User: The target is the ribonuclease VapC from a Chloroflexota bacterium: MILLDTDVVVDCLRGLPAADVWLRESADQMFAIPGIVAMELIVGCRDKADLQRTQAFISLFDVIWPEAPEIKRAFDLLVAYRLQFGVSIPDCIVAAIALERGMTLYTFNLKHYRMFPGLEVREPYTRARVPEK
The starting design is a 76-residue minibinder: MLNQVRKQFIILWQAQSRSKKARKEAYDELLEEIRKLIEKSGDKEKFIELFEYLMKQWPKDDDVYKLAKELYEELQ

The predicted pose of the binder on its target:
């Protein structure tokens, strides 16, 4: 089970080649997006056409709306790590879902999640281009 | 099963950048694959709900809408 963070979903929505390849190569994986990530995508919409396209895209994914235990766990993560690491409410909710359900989180923001004990976090793909030597 | 069907719709969505012929072939292949998944499941209520949801979210001229509608009508 794979949980996708906002930055990965945005790459997929934009049709970035590396994201398209990764989606196809991961076809045997079960994907989900957190409800808070779906909400962040909606916040980013600028007009009605963008909103409709984004809602349609979200409809292709299994969306996990957290249950009360997951929200309570997100609160505990916020209490434990806010002062030292500045963790955000969205990141705590995403982490709590992944921890409660035993999912691997895919994101490019590894530093935002490395403080959460037991959370498995990975980047979905490496950059397709190697920097010029 | 339901997640497997969602993945077929994602593959259909990705095919939008291909030629008309390749899109048609993808559509026909995915239709048949989803039919097989529904048959193996034996539980059609969740599939009906998914197809209704996709029909609400996608424009009627989109292949996602068309595939969802065709499958929905087969389950009636």
């Amino acid at each position: 089970m794979i949980l996708l963070d906002t930055d990965v979903v945005v790459d997929c929505l934009r049709g970035l080649p590396a994201a398209d390849v990764w989606l196809r190569e991961s076809a045997d994986q079960m994907f989900a997006i957190p409800g808070i990530v779906a909400m962040e995508l909606i916040v980013g919409c600028r007009d009605k056409a963008d909103l409709q396209r984004t809602q349609a895209f979200i409809s292709l994914f299994d969306v996990i709306w957290p249950e009360a235990p997951e929200i309570k766990r997100a609160f505990d993560l916020l209490v434990a790590y806010r002062l030292q690491f500045g963790v955000s409410i969205p990141d705590c909710i995403v982490a709590a879902i992944a921890l409660e359900r035993g999912m691997t989180l895919y994101t490019f923001n590894l530093k935002h999640y490395r403080m959460f004990p037991g959370l498995e976090v990975r980047e979905p793909y490496t950059r397709a281009r190697v920097p010029e030597k | 099963m339901l997640n497997q069907v969602r993945k077929q719709f994602i593959i259909l969505w990705q095919a939008q950048s291909r030629s008309k012929k390749a899109r048609k072939e993808a559509y026909d292949e995915l239709l048949e694959e989803i039919r097989k998944l529904i048959e193996k499941s034996g539980d059609k209520e969740k599939f009906i709900e998914l197809f209704e949801y996709l029909m609400k979210q996608w424009p009627k001229d989109d292949d996602v809408y068309k595939l969802a509608k065709e499958l929905y009508e087969e389950l009636q």
Where do they meet?

Advisor: The binder's first helix lies across a hydrophobic patch formed by target C12, F57, L60 and F61, and hydrogen-bonds to the target backbone at A27, F31 and S59. Its third helix and the following loop cover target A56 and S59. These structures and the binding effects that follow, however plausible, are computed rather than measured.

User: What does N3->Q + R6->M + V64->F do?

Advisor: Binder N3 and R6 hydrogen-bond to the backbone of target F31 and S59, respectively, while V64 grazes target L60. The variant scores far below the start, with no reliable bound structure. Disturbing both backbone bonds is a possible cause.

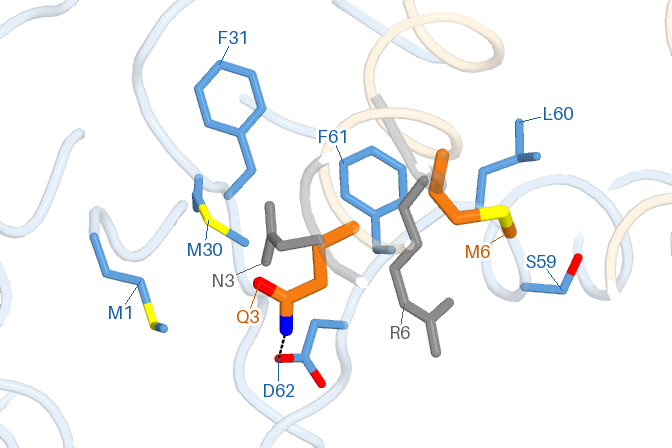
N3->Q and R6->M near target M30, F31, S59 and D62, with old side chains gray, new ones orange and target residues blue. Each close-up shows one of several predicted models, with close polar atoms joined by dashes; a bond that most other predictions lack is treated as absent in the text.

User: And N3->Y + I10->G?

Advisor: Binder N3 sits against target M30 and F31, and I10 against L60 and F61. The pair is predicted to be strongly deleterious, and no convincing complex forms. Glycine probably empties a hydrophobic contact and loosens the helix, though tyrosine may contribute.

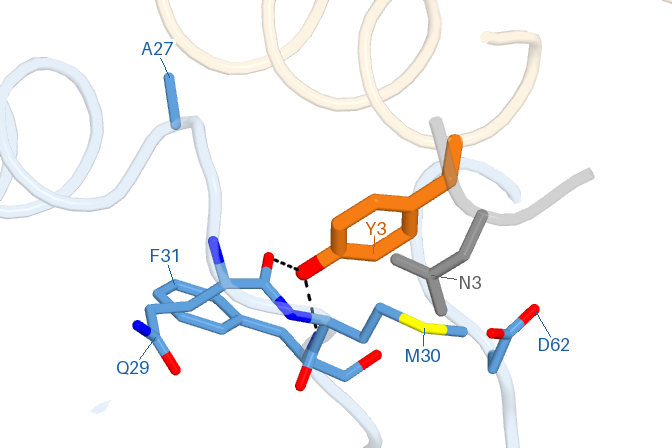
N3->Y beside target M30, F31 and D62.

User: What about F9->L + Q57->R?

Advisor: Binder F9 just reaches target L60, and Q57, in the third helix, rests on A56 and S59. This comes out far behind the start in the prediction. Its placement is uncertain, so contacts cannot explain why.

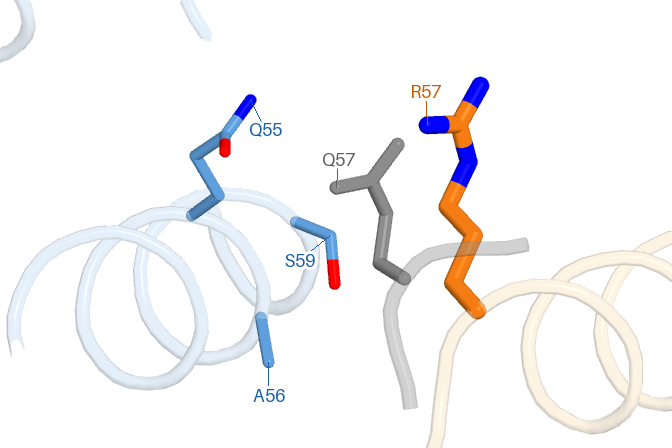
Q57->R beside target Q55, A56 and S59.

User: How does N3->T + K7->N + Y53->F fare?

Advisor: Binder N3 and K7 bond to the backbone of target F31 and A27, and Y53 leans on S59. The changes are expected to reduce affinity sharply, leaving no dependable pose. The shorter threonine and asparagine may fail to reach the backbone.

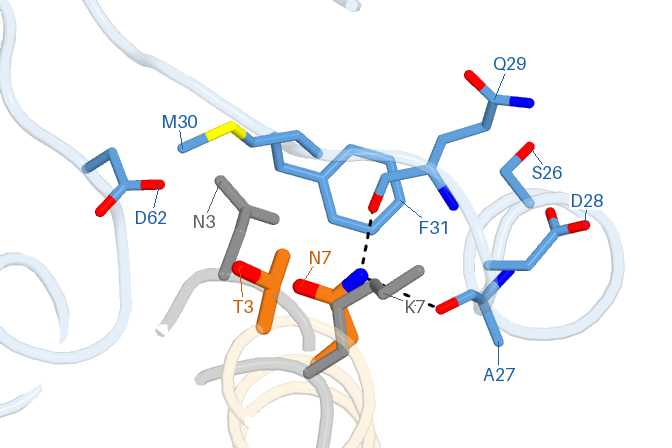
K7->N and N3->T near target A27, M30 and F31.

User: And Q14->W + L54->H + W58->G?

Advisor: Binder Q14 brushes target D20, L23 and R24, L54 meets S59, and W58 contacts A56, S59 and L60. The variant scores far below the start and has no clear docking position. Removing the ring at 58 plausibly costs packing, but that change is not isolated.

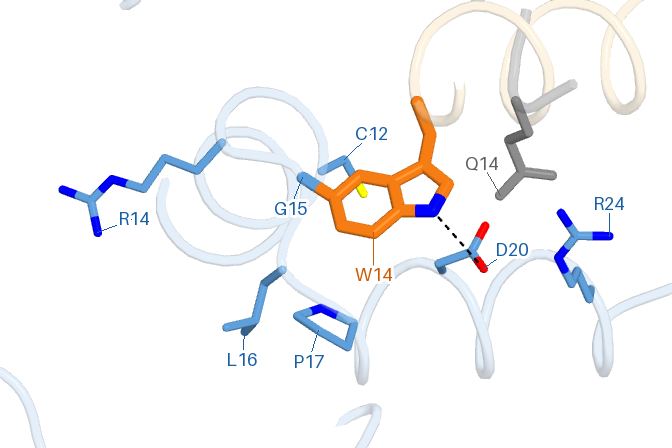
Q14->W near target C12, G15, D20 and R24.

User: What happens with K7->I + K21->Q?

Advisor: Binder K7 bonds to the backbone of target A27, while K21, in the second helix, has no lasting contact. This comes out behind the start in the prediction. I7 packs against target L23, A27 and F31, but that apparently does not repay the lost hydrogen bond.

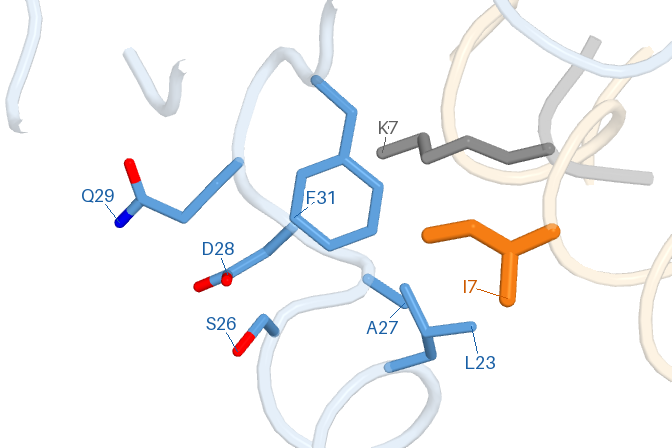
K7->I among target L23, A27 and F31.

User: And K7->H + Q14->R + Y53->N?

Advisor: Binder K7 holds target A27, Q14 skims D20, L23 and R24, and Y53 touches S59. Predicted affinity falls steeply, and the binder cannot be placed reliably. Histidine may be unable to reproduce lysine's backbone bond, among other possible causes.

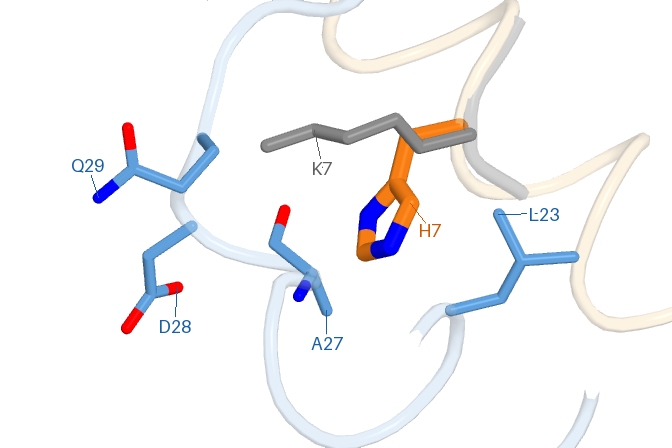
K7->H, overlaid on the earlier design's pose, near target L23, A27 and Q29.

User: What about R6->L + I10->E + L54->M?

Advisor: Binder R6 contacts target S59, F61 and D62, I10 covers L60 and F61, and L54 meets S59. The set is predicted to be highly deleterious, without a credible complex. Burying a carboxylate while removing arginine's hydrogen bond is probably costly.

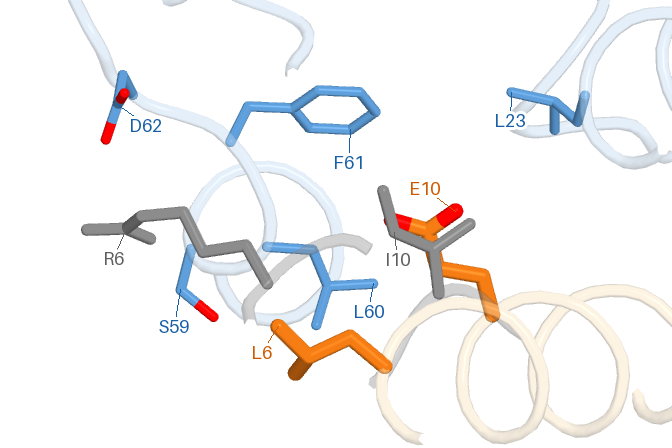
I10->E and R6->L facing target L60, F61 and D62.

User: And Q14->M + W58->F?

Advisor: Binder Q14 only grazes target D20, L23 and R24. W58, in a loop, rests on target A56 and L60 and hydrogen-bonds to A56 and S59. This variant scores far above the start and becomes the working design.

M14 settles against target C12, G15, A19 and D20, while F58 keeps the packing without the hydrogen bonds. Binder N3 gains a bond to target D62, and R6 one to the L60 backbone, though L54 leaves S59. Flexible, nonpolar methionine probably fills a hollow that glutamine used poorly, but the two changes share the credit.

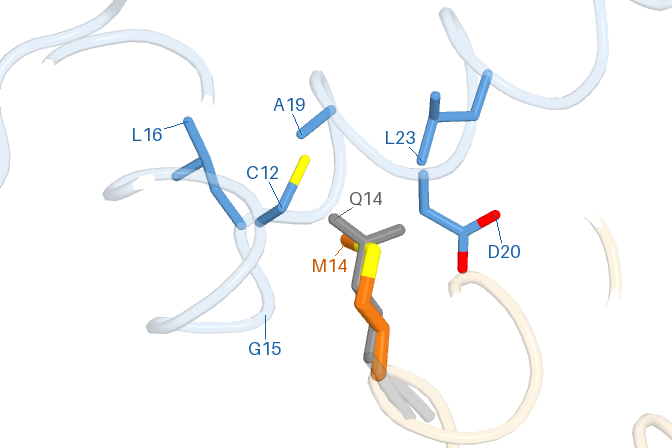
Q14->M near target C12, G15, A19 and D20, with the old binder overlaid on the new pose.

User: What does F9->L + I10->V + L50->F do?

Advisor: Binder F9 brushes target L60, I10 lies on F31, L60 and F61, and L50 has no steady partner. The combination is expected to enhance affinity and is carried into the working design.

L9 now packs against target L60, and V10 adds C12 and L23 to isoleucine's contacts. F50 stays off the interface, while binder R6 gains packing and a bond to the target's F61 backbone. Slightly smaller side chains may let the helix sit closer. F9->L also appeared in a variant that scored far lower, so its companions or background seem to matter.

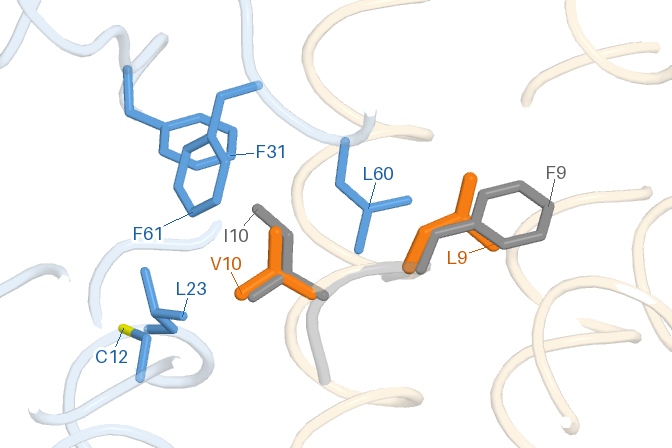
I10->V and F9->L facing target C12, L23, F31, L60 and F61.

User: How about N3->M + M14->F + S17->N?

Advisor: Binder N3 bonds to target F31 and D62, M14 sits between C12 and D20, and S17 skims G15. This comes out far behind the working design in the prediction. M3 loses both bonds, and binder R6 loses its salt bridge to target D62. Since F14 keeps methionine's contacts and adds target L23, the disrupted polar network is the likelier cause.

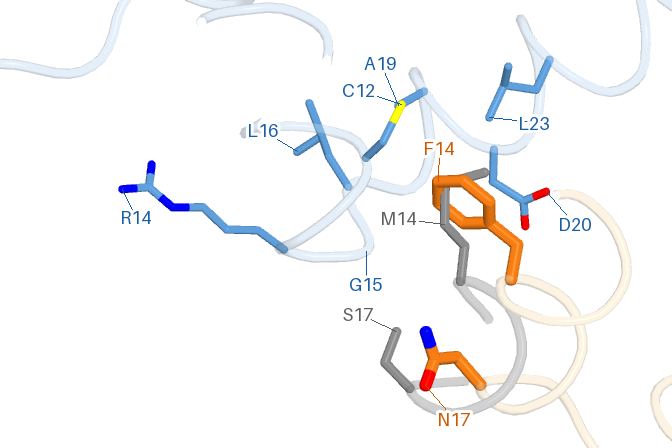
M14->F and S17->N near target C12, G15, D20 and L23.

User: And Q4->N + W13->F + Q16->E?

Advisor: Binder Q4 bonds to the backbone of target A27, W13 lies on L13, R53 and F57, and Q16 has no stable contact. The set is predicted to be neutral and is not kept. N4 loses the bond, F13 adds target L60, and E16 forms a salt bridge with R53, so gains and losses may cancel.

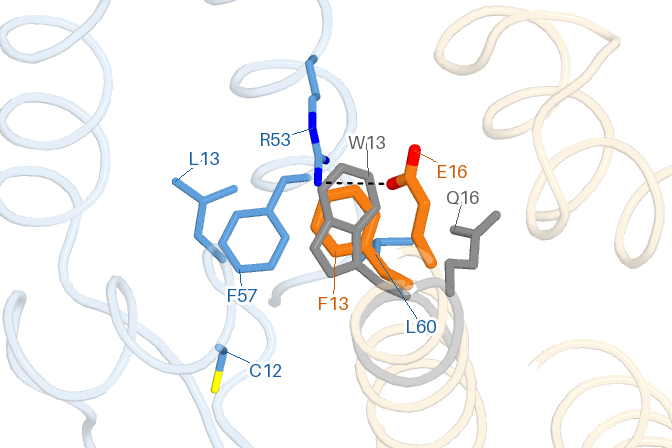
W13->F and Q16->E beside target L13, R53, F57 and L60.

User: What about K7->R + V10->A + Y53->F?

Advisor: Binder K7 now bonds to the backbone of target S26 and Q29, V10 occupies the hydrophobic patch, and Y53 touches S59. The variant scores far below the working design. R7 still finds backbone partners and F53 retains its contact, but A10 hardly reaches target L23, L60 and F61. Alanine is probably too small here.

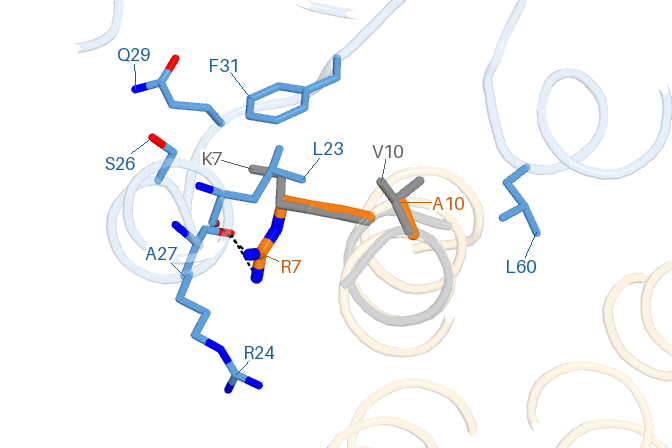
K7->R and V10->A near target L23, A27, F31 and L60.

User: And N3->L + V10->G + Y53->R?

Advisor: Binder N3 bonds to target F31 and D62, V10 nestles among L23, L60 and their neighbours, and Y53 meets S59. The changes are expected to reduce affinity greatly, and no trustworthy pose emerges. Leucine cannot supply asparagine's hydrogen bonds, and glycine likely leaves a cavity.

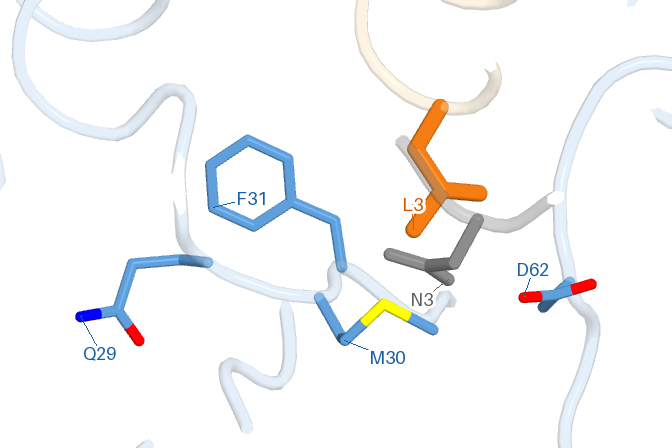
N3->L beside target M30, F31 and D62.

User: How does Q4->N + K21->Q + E39->A do?

Advisor: Binder Q4 bonds to target A27, whereas K21 and E39 make no lasting contact. It scores level with the working design, which stays. N4 merely brushes A27 and the other two remain uninvolved, suggesting that this bond is dispensable.

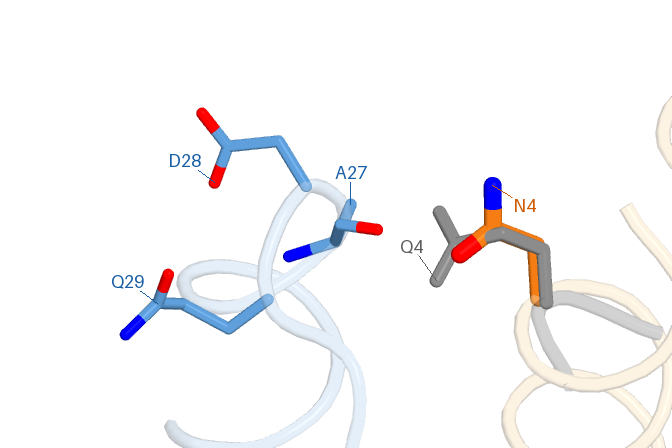
Q4->N near target A27, D28 and Q29.

User: And E49->D + Y53->L?

Advisor: Both lie in the binder's third helix, where Y53 touches target S59 and E49 has no steady partner. The pair is predicted to be neutral and is not adopted. Neither new residue holds a target contact, so the tyrosine's packing seems to add little.

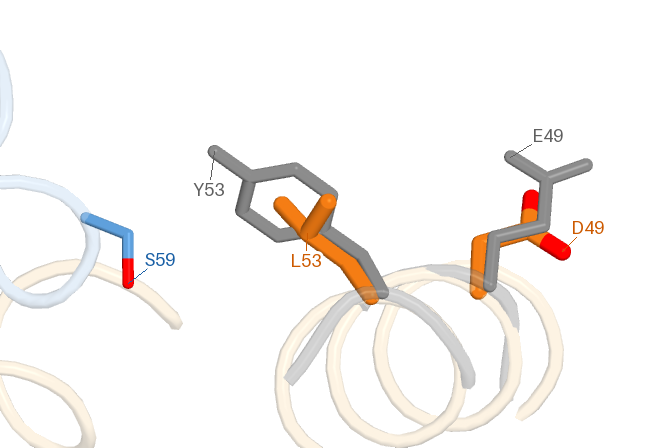
Y53->L and E49->D with target S59.

User: What about K7->R + S17->N + L31->K?

Advisor: Binder K7 bonds to the backbone of target S26 and Q29, S17 grazes G15, and L31 is off the interface. Expected affinity is about unchanged, and the working design stands. R7 keeps both bonds and adds others to target L23 and S26, while N17 and K31 make little or no contact. Arginine appears to be an adequate substitute, which strengthens the suspicion against V10->A earlier.

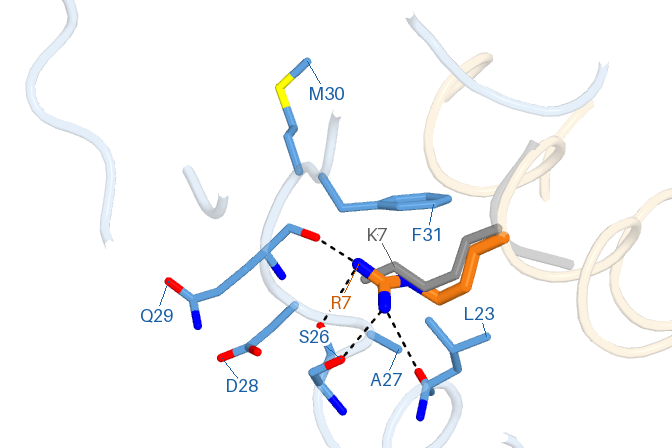
K7->R among target L23, S26, Q29 and F31.

User: And L9->I + I11->F?

Advisor: Binder L9 rests on target L60, and I11 on L23 and R24. This comes out far behind in the prediction. Both new residues keep those partners, but binder V10 loses target C12, and binder E29 loses its salt bridge to target R24. The bulky ring may displace R24, although isoleucine's branching could also interfere.

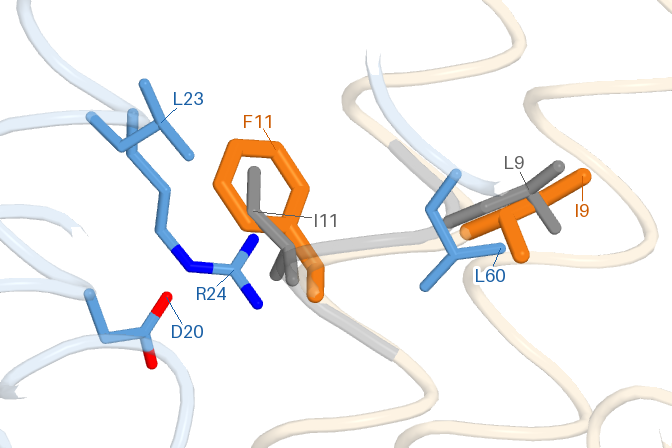
I11->F and L9->I near target L23, R24 and L60.

User: What does Q8->W + W13->F do?

Advisor: Binder Q8 has no regular partner, and W13 covers target L13, R53 and F57. The variant scores about even with the working design and is not retained. W8 reaches target A27, and F13 keeps tryptophan's partners while adding L60. Either ring seems to serve at 13, and extra contacts need not improve the prediction.

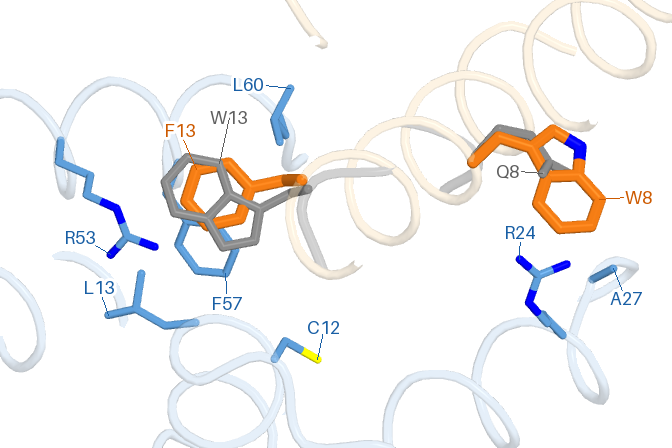
W13->F and Q8->W near target L13, A27, R53 and F57.

User: Which design is best overall?

Advisor: The one carrying F9->L + I10->V + Q14->M + L50->F + W58->F, which is predicted to bind far better than the start: MLNQVRKQLVILWMAQSRSKKARKEAYDELLEEIRKLIEKSGDKEKFIEFFEYLMKQFPKDDDVYKLAKELYEELQ

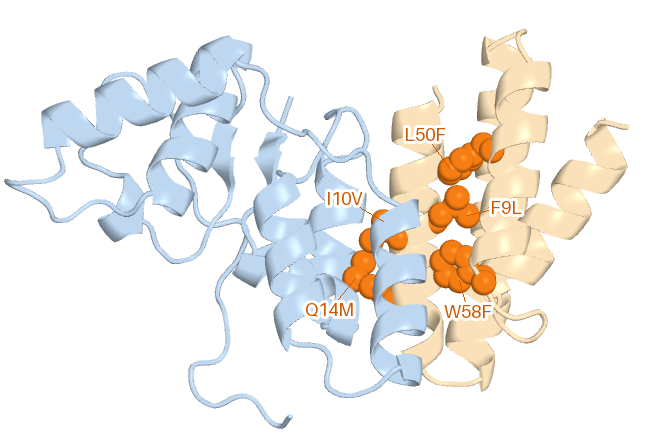
The final complex, with the target pale blue, the binder pale orange and side chains that differ from the start as orange spheres.

User: What does this target want from a binder?

Advisor: The predictions favor a first helix with closely fitted nonpolar side chains. Binder V10 sits centrally against target C12, L23, F31, L60 and F61, flanked by L9 and I11. They also favor an aromatic ring at 13, and methionine at 14 together with phenylalanine at 58.

Around that core, the preferred design uses polar side chains to grip exposed target backbone and D62: asparagine at 3, arginine at 6, and lysine or arginine at 7. Binder R18 and E29 add salt bridges to target D20 and R24. Binder positions 4, 8 and 53 look more forgiving.

The predictions argue against glycine, alanine or a charge at 10, a nonpolar residue at 7, glycine at 58, isoleucine at 9 paired with phenylalanine at 11, and replacing N3 or R6. All of these changes came in combinations, so each individual preference remains an inference.